Side-chain choices in a minibinder against a bacterial dehydrogenase

The target is a bacterial dehydrogenase with this sequence: MPMYFEDFEVGQRFTTPARTVTEADVVNFAGVSGDYNPIHTDAEFAKSTPFGQRIAHGLLVLSMLTGLRQRTGHFEGTVIAWLEIRNYKFLKPVLIGDTVRGESEILEKRETSKPDRGILVQRVRVYNQRGEVVQEGEFVTMVRRRPSPGA

The starting design is a 94-residue minibinder: GKKLSEEYLSDLYAAGMALADLSQHVAQNPDVNTPESRKDLAEAMALFRAAAKGDEKALLRLAQKEKELYKKYGAQNPSLQAAVEEIIERYKNR

A model of the two together, with the target as the first chain:
Amino acid sequence: MPMYFEDFEVGQRFTTPARTVTEADVVNFAGVSGDYNPIHTDAEFAKSTPFGQRIAHGLLVLSMLTGLRQRTGHFEGTVIAWLEIRNYKFLKPVLIGDTVRGESEILEKRETSKPDRGILVQRVRVYNQRGEVVQEGEFVTMVRRRPSPGA
Amino acid sequence: GKKLSEEYLSDLYAAGMALADLSQHVAQNPDVNTPESRKDLAEAMALFRAAAKGDEKALLRLAQKEKELYKKYGAQNPSLQAAVEEIIERYKNR
């Protein structure tokens, strides 16, 4: 269900659906991003690294988090703009075959000079299938207020 | 017990990324891809394997080695170098 600025409360938490990271995802992200670092693209080189195999791009997993958040429906038609991604940390490798899910917490609500919108600051985390936090940071978004009836 | 802390696992991950970064640097720069640099990387990998089993002294030695290798082979990665420094500080007195 779409949520407007007024519907969020500081401390409120949300979870996303899960998604398995596939080889196709990593290959496609290398193509879109141009990031062909061999740790993502060269399976033989990756065997020689401490991880023993290719790992997903950190930004691929971040992009997956944004899609998983869209699948909640909470932001459908109510997000005006993304303003910032802040203090975003890549804490653990994500491997092909790992399943990731997101969690967010409302840290802050800010008023703006325009009466039809507000700003949300959210802590976001990405978890793997073992319950480990693999990424963490803050999203800052501009979200619509409910339209005023008769105004 | 035998459970590795989340802090230790995160440090091990950062050290692993630094080792991969150094390996890539050597592979991409023929002037430093020598028997000596390959031996240095093999020694670092052995330390990583010991650290992965929970040997905190091996983790410290790995981070110290990585710091040296960044300088020795002219590699630059400010974020990973900072993480390596944090590992050294965290474990040097334990």

All structures and effects on binding described here are computed predictions, not measurements.

Q: What happens when the first variant mutates methionine 45 to alanine, in the binder's second helix?

A: The modelled interface deteriorates. Neither the starting design nor this variant can be placed reliably on the target, so contacts cannot explain the difference. The starting design remains the current lead.

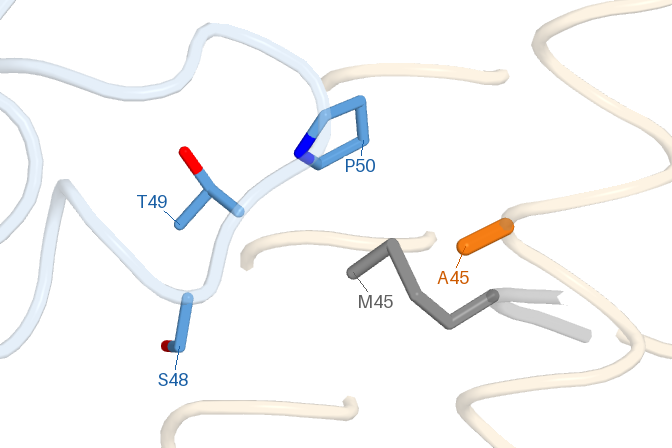
Methionine 45 to alanine, with the old side chain in gray, the new one in orange, and target residues Ser48, Thr49 and Pro50 in blue. Throughout, dashed lines are the polar contacts of just the one model drawn; the discussion ignores those that don't recur across predictions.

Q: How does the design respond to glutamine 24 to leucine, in the binder's first helix?

A: The modelled interface improves greatly. Where Gln24 has no dependable placement, Leu24 rests against the target's Pro38 and Phe45. Both rings offer nonpolar surface, so a hydrophobic side chain plausibly gives the helix an anchor that a polar amide does not. This variant becomes the current lead.

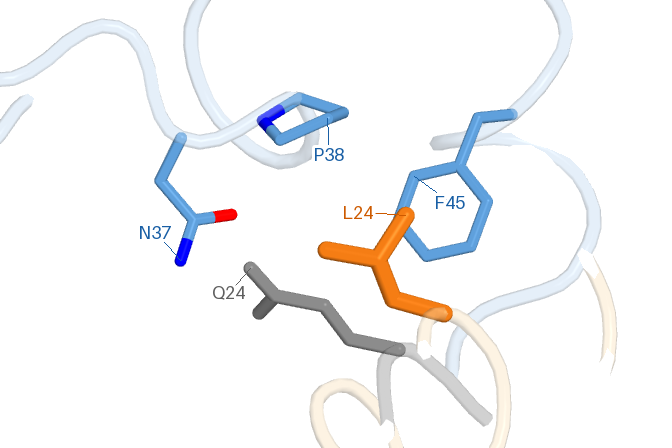
Glutamine 24 to leucine, shown with target residues Asn37, Pro38 and Phe45.

Q: With Leu24 in place, what is the effect of glutamate 6 to serine, near the start of the first helix?

A: There is a large improvement in the modelled interface. Glu6 touches the target's Leu91 but puts its negative charge near the target's Glu136. Ser6 keeps the Leu91 contact and forms a hydrogen bond with Glu136, while the binder's Tyr13 also comes to rest on Leu91. The gain probably comes from exchanging repulsion for a favorable polar contact. The current lead now carries Ser6 and Leu24.

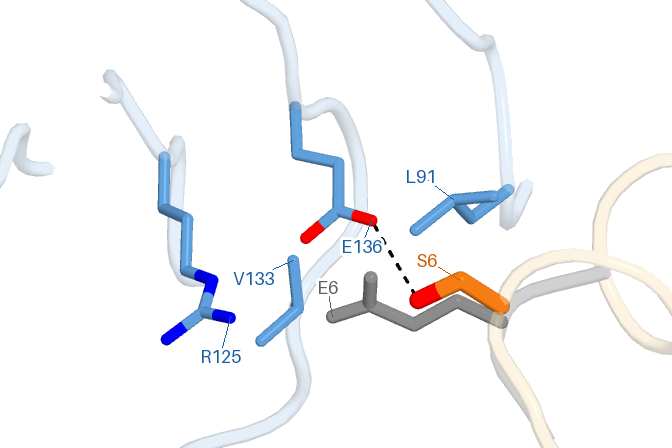
Glutamate 6 to serine, shown with target residues Leu91, Arg125, Val133 and Glu136.

Q: What follows from alanine 20 to asparagine, one helical turn before the binder's Leu24?

A: The modelled interface deteriorates sharply. Ala20 sits against the target's Thr49. Asn20 reaches the target's Ile39 as well, but the binder's distant Ser6 loses its contact with target Leu91. This suggests a tight space in which a larger side chain displaces the helix. Ala20 stays.

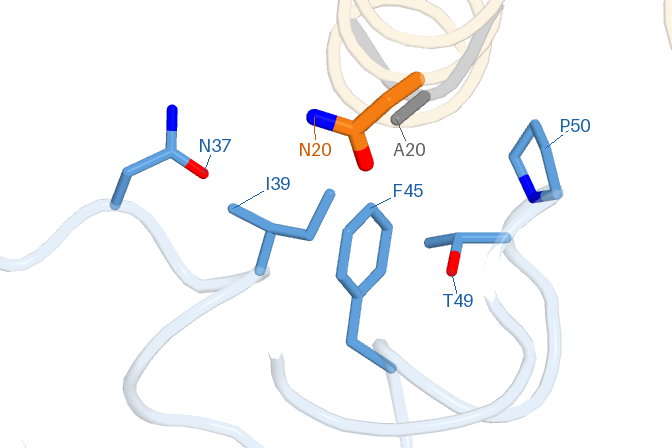
Alanine 20 to asparagine, with target residues including Ile39, Phe45 and Thr49.

Q: How does a variant with leucine 24 to glutamate compare with the current lead?

A: Its modelled interface deteriorates. Glu24 still meets the target's Pro38 and Phe45, but the binder's neighboring Ser23 no longer touches Phe45. A carboxylate is costly to remove from water, and these nonpolar rings probably offer little in return. Leu24 is kept.

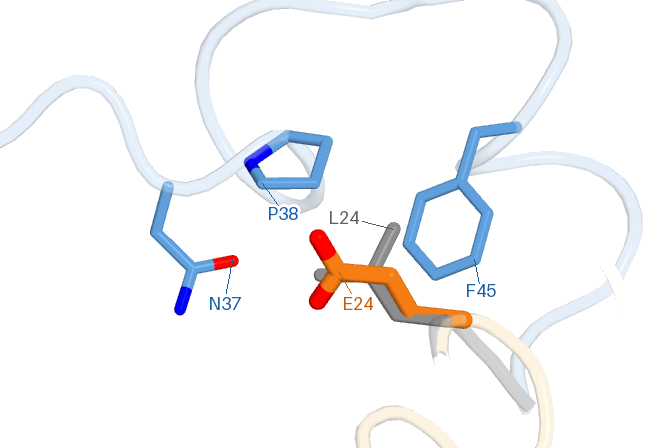
Leucine 24 to glutamate, beside the target's Asn37, Pro38 and Phe45.

Q: What does leucine 19 to proline do, within the binder's first helix?

A: It causes a large deterioration in the modelled interface. Both residues contact the target's Pro50, but the variant loses two contacts elsewhere: binder Tyr13 with target Phe51, and binder Met17 with target Ile39. Proline cannot donate the backbone hydrogen bond that a helix relies on, so a distortion may spread along the binding face. The current lead keeps Leu19.

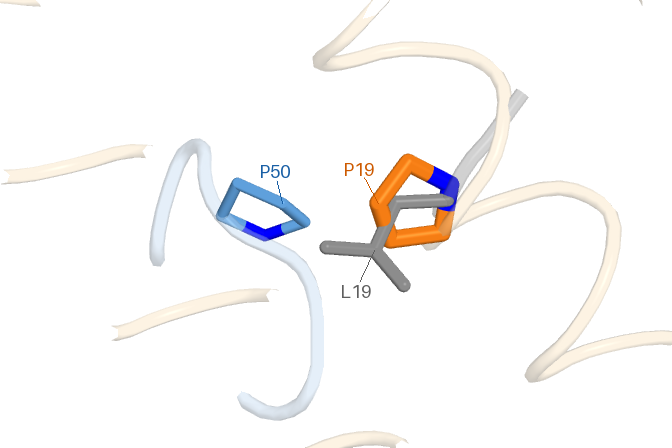
Leucine 19 to proline, beside the target's Pro50.

Q: What is the result of exchanging one isomer for another, leucine 24 to isoleucine?

A: The modelled interface deteriorates, and Leu24 stays. Both side chains lie against the target's Pro38 and Phe45, so the contacts do not explain the result. Isoleucine branches closer to the backbone and is less favorable in helices, which may mean that shape matters here alongside hydrophobicity.

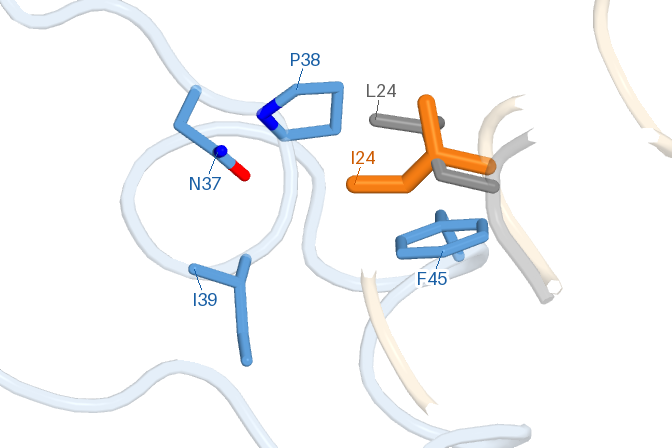
Leucine 24 to isoleucine, shown with target residues Asn37, Pro38, Ile39 and Phe45.

Q: Back on the binder's second helix, how does methionine 45 to tyrosine fare?

A: The modelled interface deteriorates markedly. In the current lead, Met45 lies across the target's Thr49 and Pro50. Tyr45 keeps Pro50, touches target Ser48 and hydrogen bonds to its backbone, but gives up Thr49. The binder's Tyr13 and Ser23 also lose their respective contacts with target Phe51 and Phe45. The rigid ring may unsettle the first helix, outweighing the new hydrogen bond. Met45 is retained.

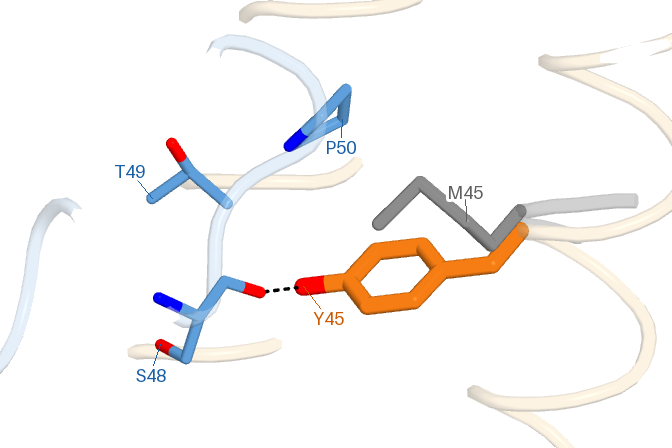
Methionine 45 to tyrosine, with the target's Ser48, Thr49 and Pro50.

Q: What does methionine 45 to alanine do now that the binder carries Ser6 and Leu24?

A: As in the starting design, the modelled interface deteriorates. The contacts of Met45 with target Thr49 and Pro50 vanish, Ala45 makes no lasting ones of its own, and binder Ser23 separates from target Phe45. Alanine seems too short and tyrosine too bulky for a space that flexible methionine fits. The mutation is dropped.

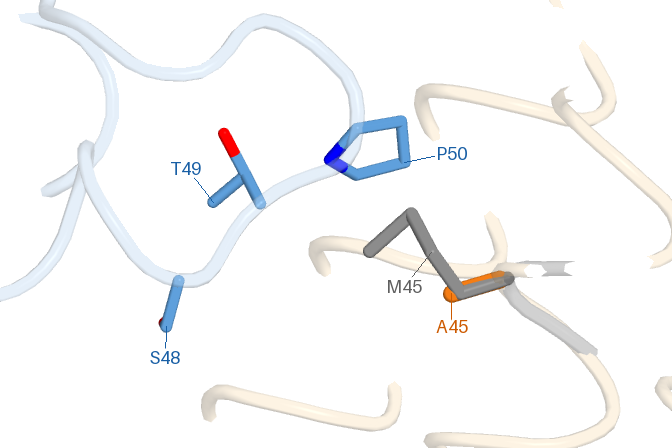
Methionine 45 to alanine, with the target's Ser48, Thr49 and Pro50.

Q: What happens with leucine 24 to glutamine, which restores the starting residue while keeping Ser6?

A: The modelled interface deteriorates. Gln24 reaches the same target residues, Pro38 and Phe45, but binder Ser23 loses its contact with Phe45, just as in the glutamate variant. Since glutamine is neutral, charge alone is unlikely to be the problem, and the patch appears to prefer a nonpolar partner. Leu24 remains.

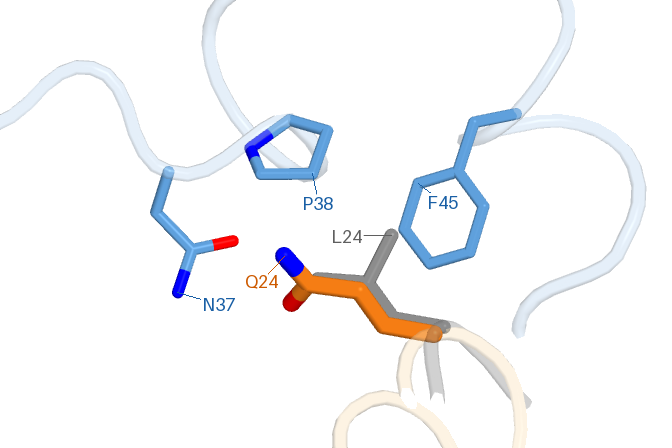
Leucine 24 to glutamine, beside target residues Asn37, Pro38 and Phe45.

Q: In the middle of the binder's first helix, what comes of methionine 17 to phenylalanine?

A: This variant's modelled interface deteriorates. Met17 contacts the target's Ile39 and Phe51, and Phe17 keeps both while adding target Ile55. The contacts alone therefore do not account for the loss. A stiff ring may fit this hydrophobic patch less comfortably than a flexible chain. Met17 stays in the current lead.

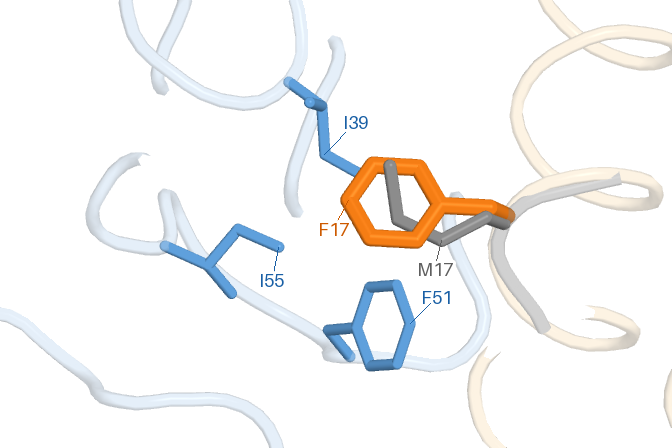
Methionine 17 to phenylalanine, shown with the target's Ile39, Phe51 and Ile55.

Q: What is the effect of serine 23 to glutamine, next to the binder's Leu24?

A: The modelled interface improves. Ser23 touches the target's Phe45, and Gln23 preserves that contact while adding a hydrogen bond to the backbone of target Ser48. The longer side chain probably lets its amide reach a partner that serine cannot. Gln23 joins Ser6 and Leu24 in the current lead.

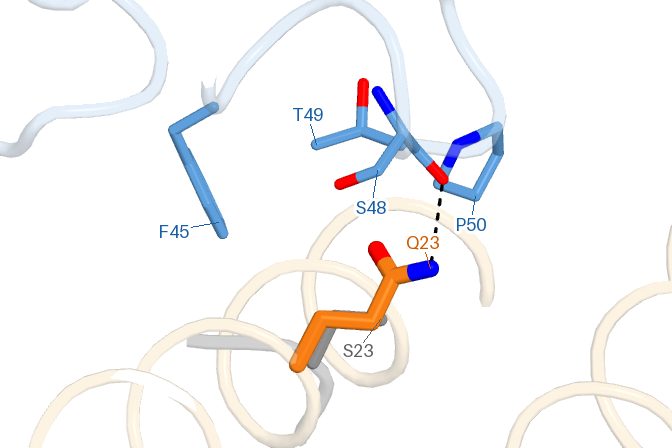
Serine 23 to glutamine, with target residues Phe45, Ser48, Thr49 and Pro50.

Q: How does the design respond to serine 10 to aspartate, earlier in the same helix?

A: The modelled interface deteriorates. Ser10 only grazes the target's loop residues Lys89, Phe90 and Leu91. Asp10 settles against Lys89 and hydrogen bonds to the backbone of Phe90, which looks favorable and leaves the outcome unexplained. One possibility is that partly burying a charge costs more than these contacts repay. Ser10 is kept.

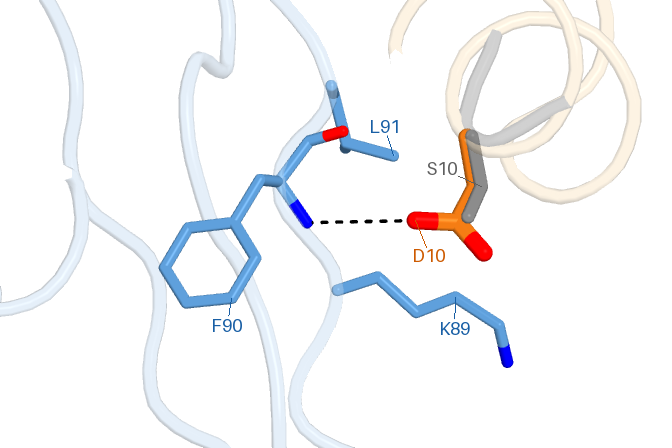
Serine 10 to aspartate, beside the target's Lys89, Phe90 and Leu91.

Q: What does phenylalanine 48 to tyrosine do, in the binder's second helix?

A: The modelled interface is essentially unchanged. Either ring rests on the target's Pro50, a common pairing between aromatic residues and proline. The added hydroxyl gains no evident partner, so the ring probably does the work in both cases. The current lead retains Phe48.

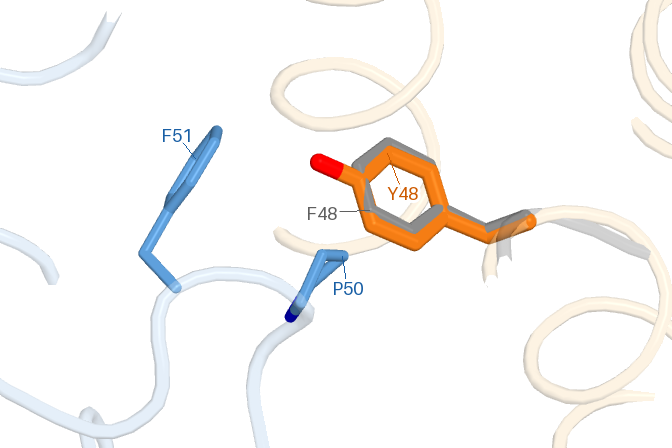
Phenylalanine 48 to tyrosine, shown with target residues Pro50 and Phe51.

Q: How does a variant with alanine 20 to leucine, in the first helix, compare?

A: Its modelled interface deteriorates severely. Like asparagine, Leu20 keeps target Thr49 and adds target Ile39, but here the binder's Met17 loses its own contact with Ile39. A polar and a nonpolar replacement both do much worse than alanine, which points to size as the likely limit. Ala20 stays.

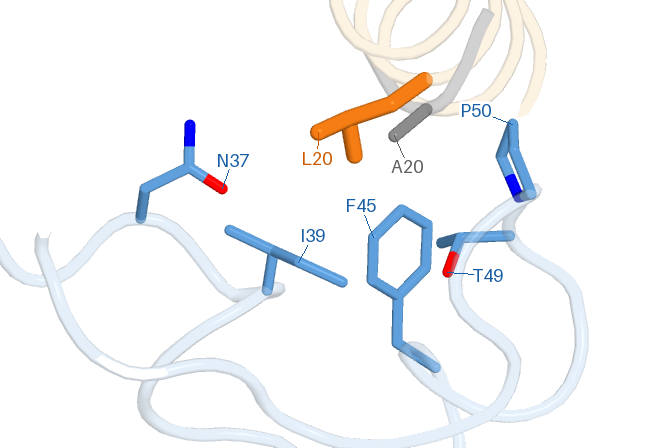
Alanine 20 to leucine, with target residues including Ile39, Phe45 and Thr49.

Q: What follows from leucine 24 to proline?

A: The result is a steep deterioration in the modelled interface. Leu24 spans the target's Pro38 and Phe45, whereas Pro24 touches only Phe45. Proline likely both shortens the reach of this anchor and strains the helix that carries it. The mutation is not carried forward.

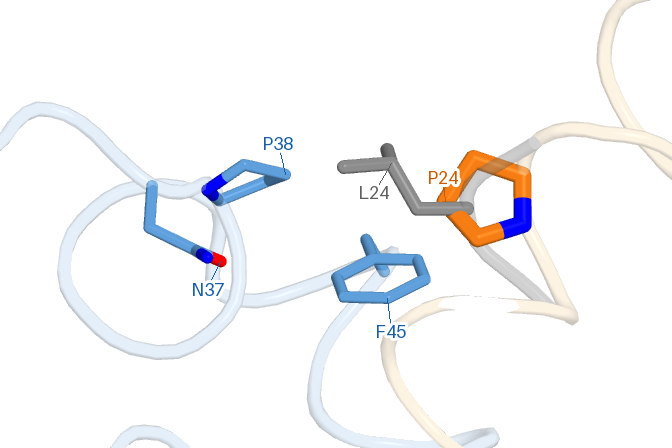
Leucine 24 to proline, beside the target's Asn37, Pro38 and Phe45.

Q: What is the effect of serine 10 to glutamate, in the binder's first helix?

A: The modelled interface deteriorates. In place of serine's light touch on the target loop, Glu10 leans on target Lys89, and the binder's Ser6 and Tyr13 both lose contact with target Leu91. Neither acidic residue helps despite the nearby lysine, suggesting that a small, neutral side chain sits more easily against this loop. Ser10 remains.

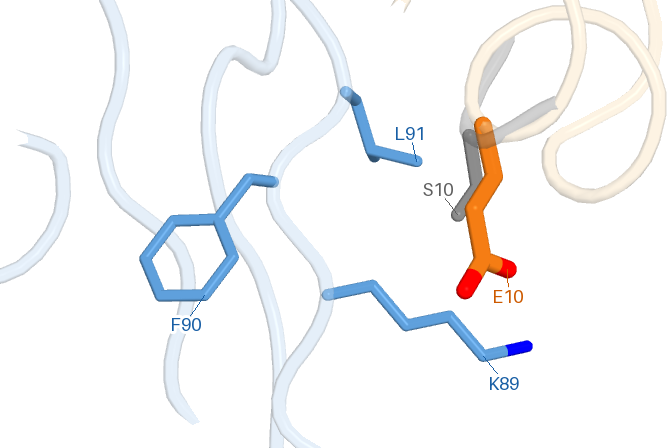
Serine 10 to glutamate, shown with target residues Lys89, Phe90 and Leu91.

The best design overall combines glutamate 6 to serine, serine 23 to glutamine and glutamine 24 to leucine. Its modelled interface is greatly improved over the start, and its placement on the target is predicted with confidence.

Its sequence is: GKKLSSEYLSDLYAAGMALADLQLHVAQNPDVNTPESRKDLAEAMALFRAAAKGDEKALLRLAQKEKELYKKYGAQNPSLQAAVEEIIERYKNR

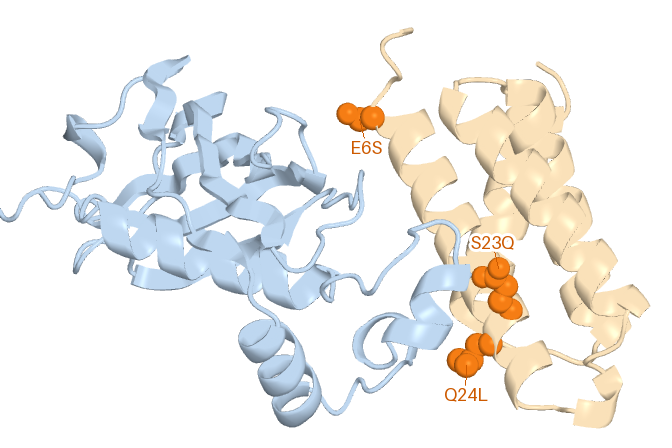
The whole final complex, with the target in pale blue, the binder in pale orange, and the side chains that differ from the start as orange spheres.

Against this target, the predictions favor a binder whose first helix carries most of the interface through well-fitted nonpolar side chains. Leucine is the preferred residue tested at binder position 24, against target Pro38 and Phe45, and flexible Met17 suits target Ile39 and Phe51. The binder's Leu19 meets target Pro50, supported from the second helix by Met45 and an aromatic ring at position 48. Binder Leu9 and Tyr13 lie along the target loop around Leu91 and Lys92, although no variant tests them.

For polar contacts, the predictions favor a small, neutral hydrogen-bonding residue at binder position 6, facing target Glu136, and glutamine at position 23, reaching the backbone of target Ser48. They also favor keeping binder positions 10 and 20 small. They disfavor acidic residues at 6, 10 and 24, proline at 19 and 24, aromatic rings at 17 and 45, and trimming position 45 to alanine. An added contact is most promising when the existing packing survives, and even then it does not guarantee a better modelled interface.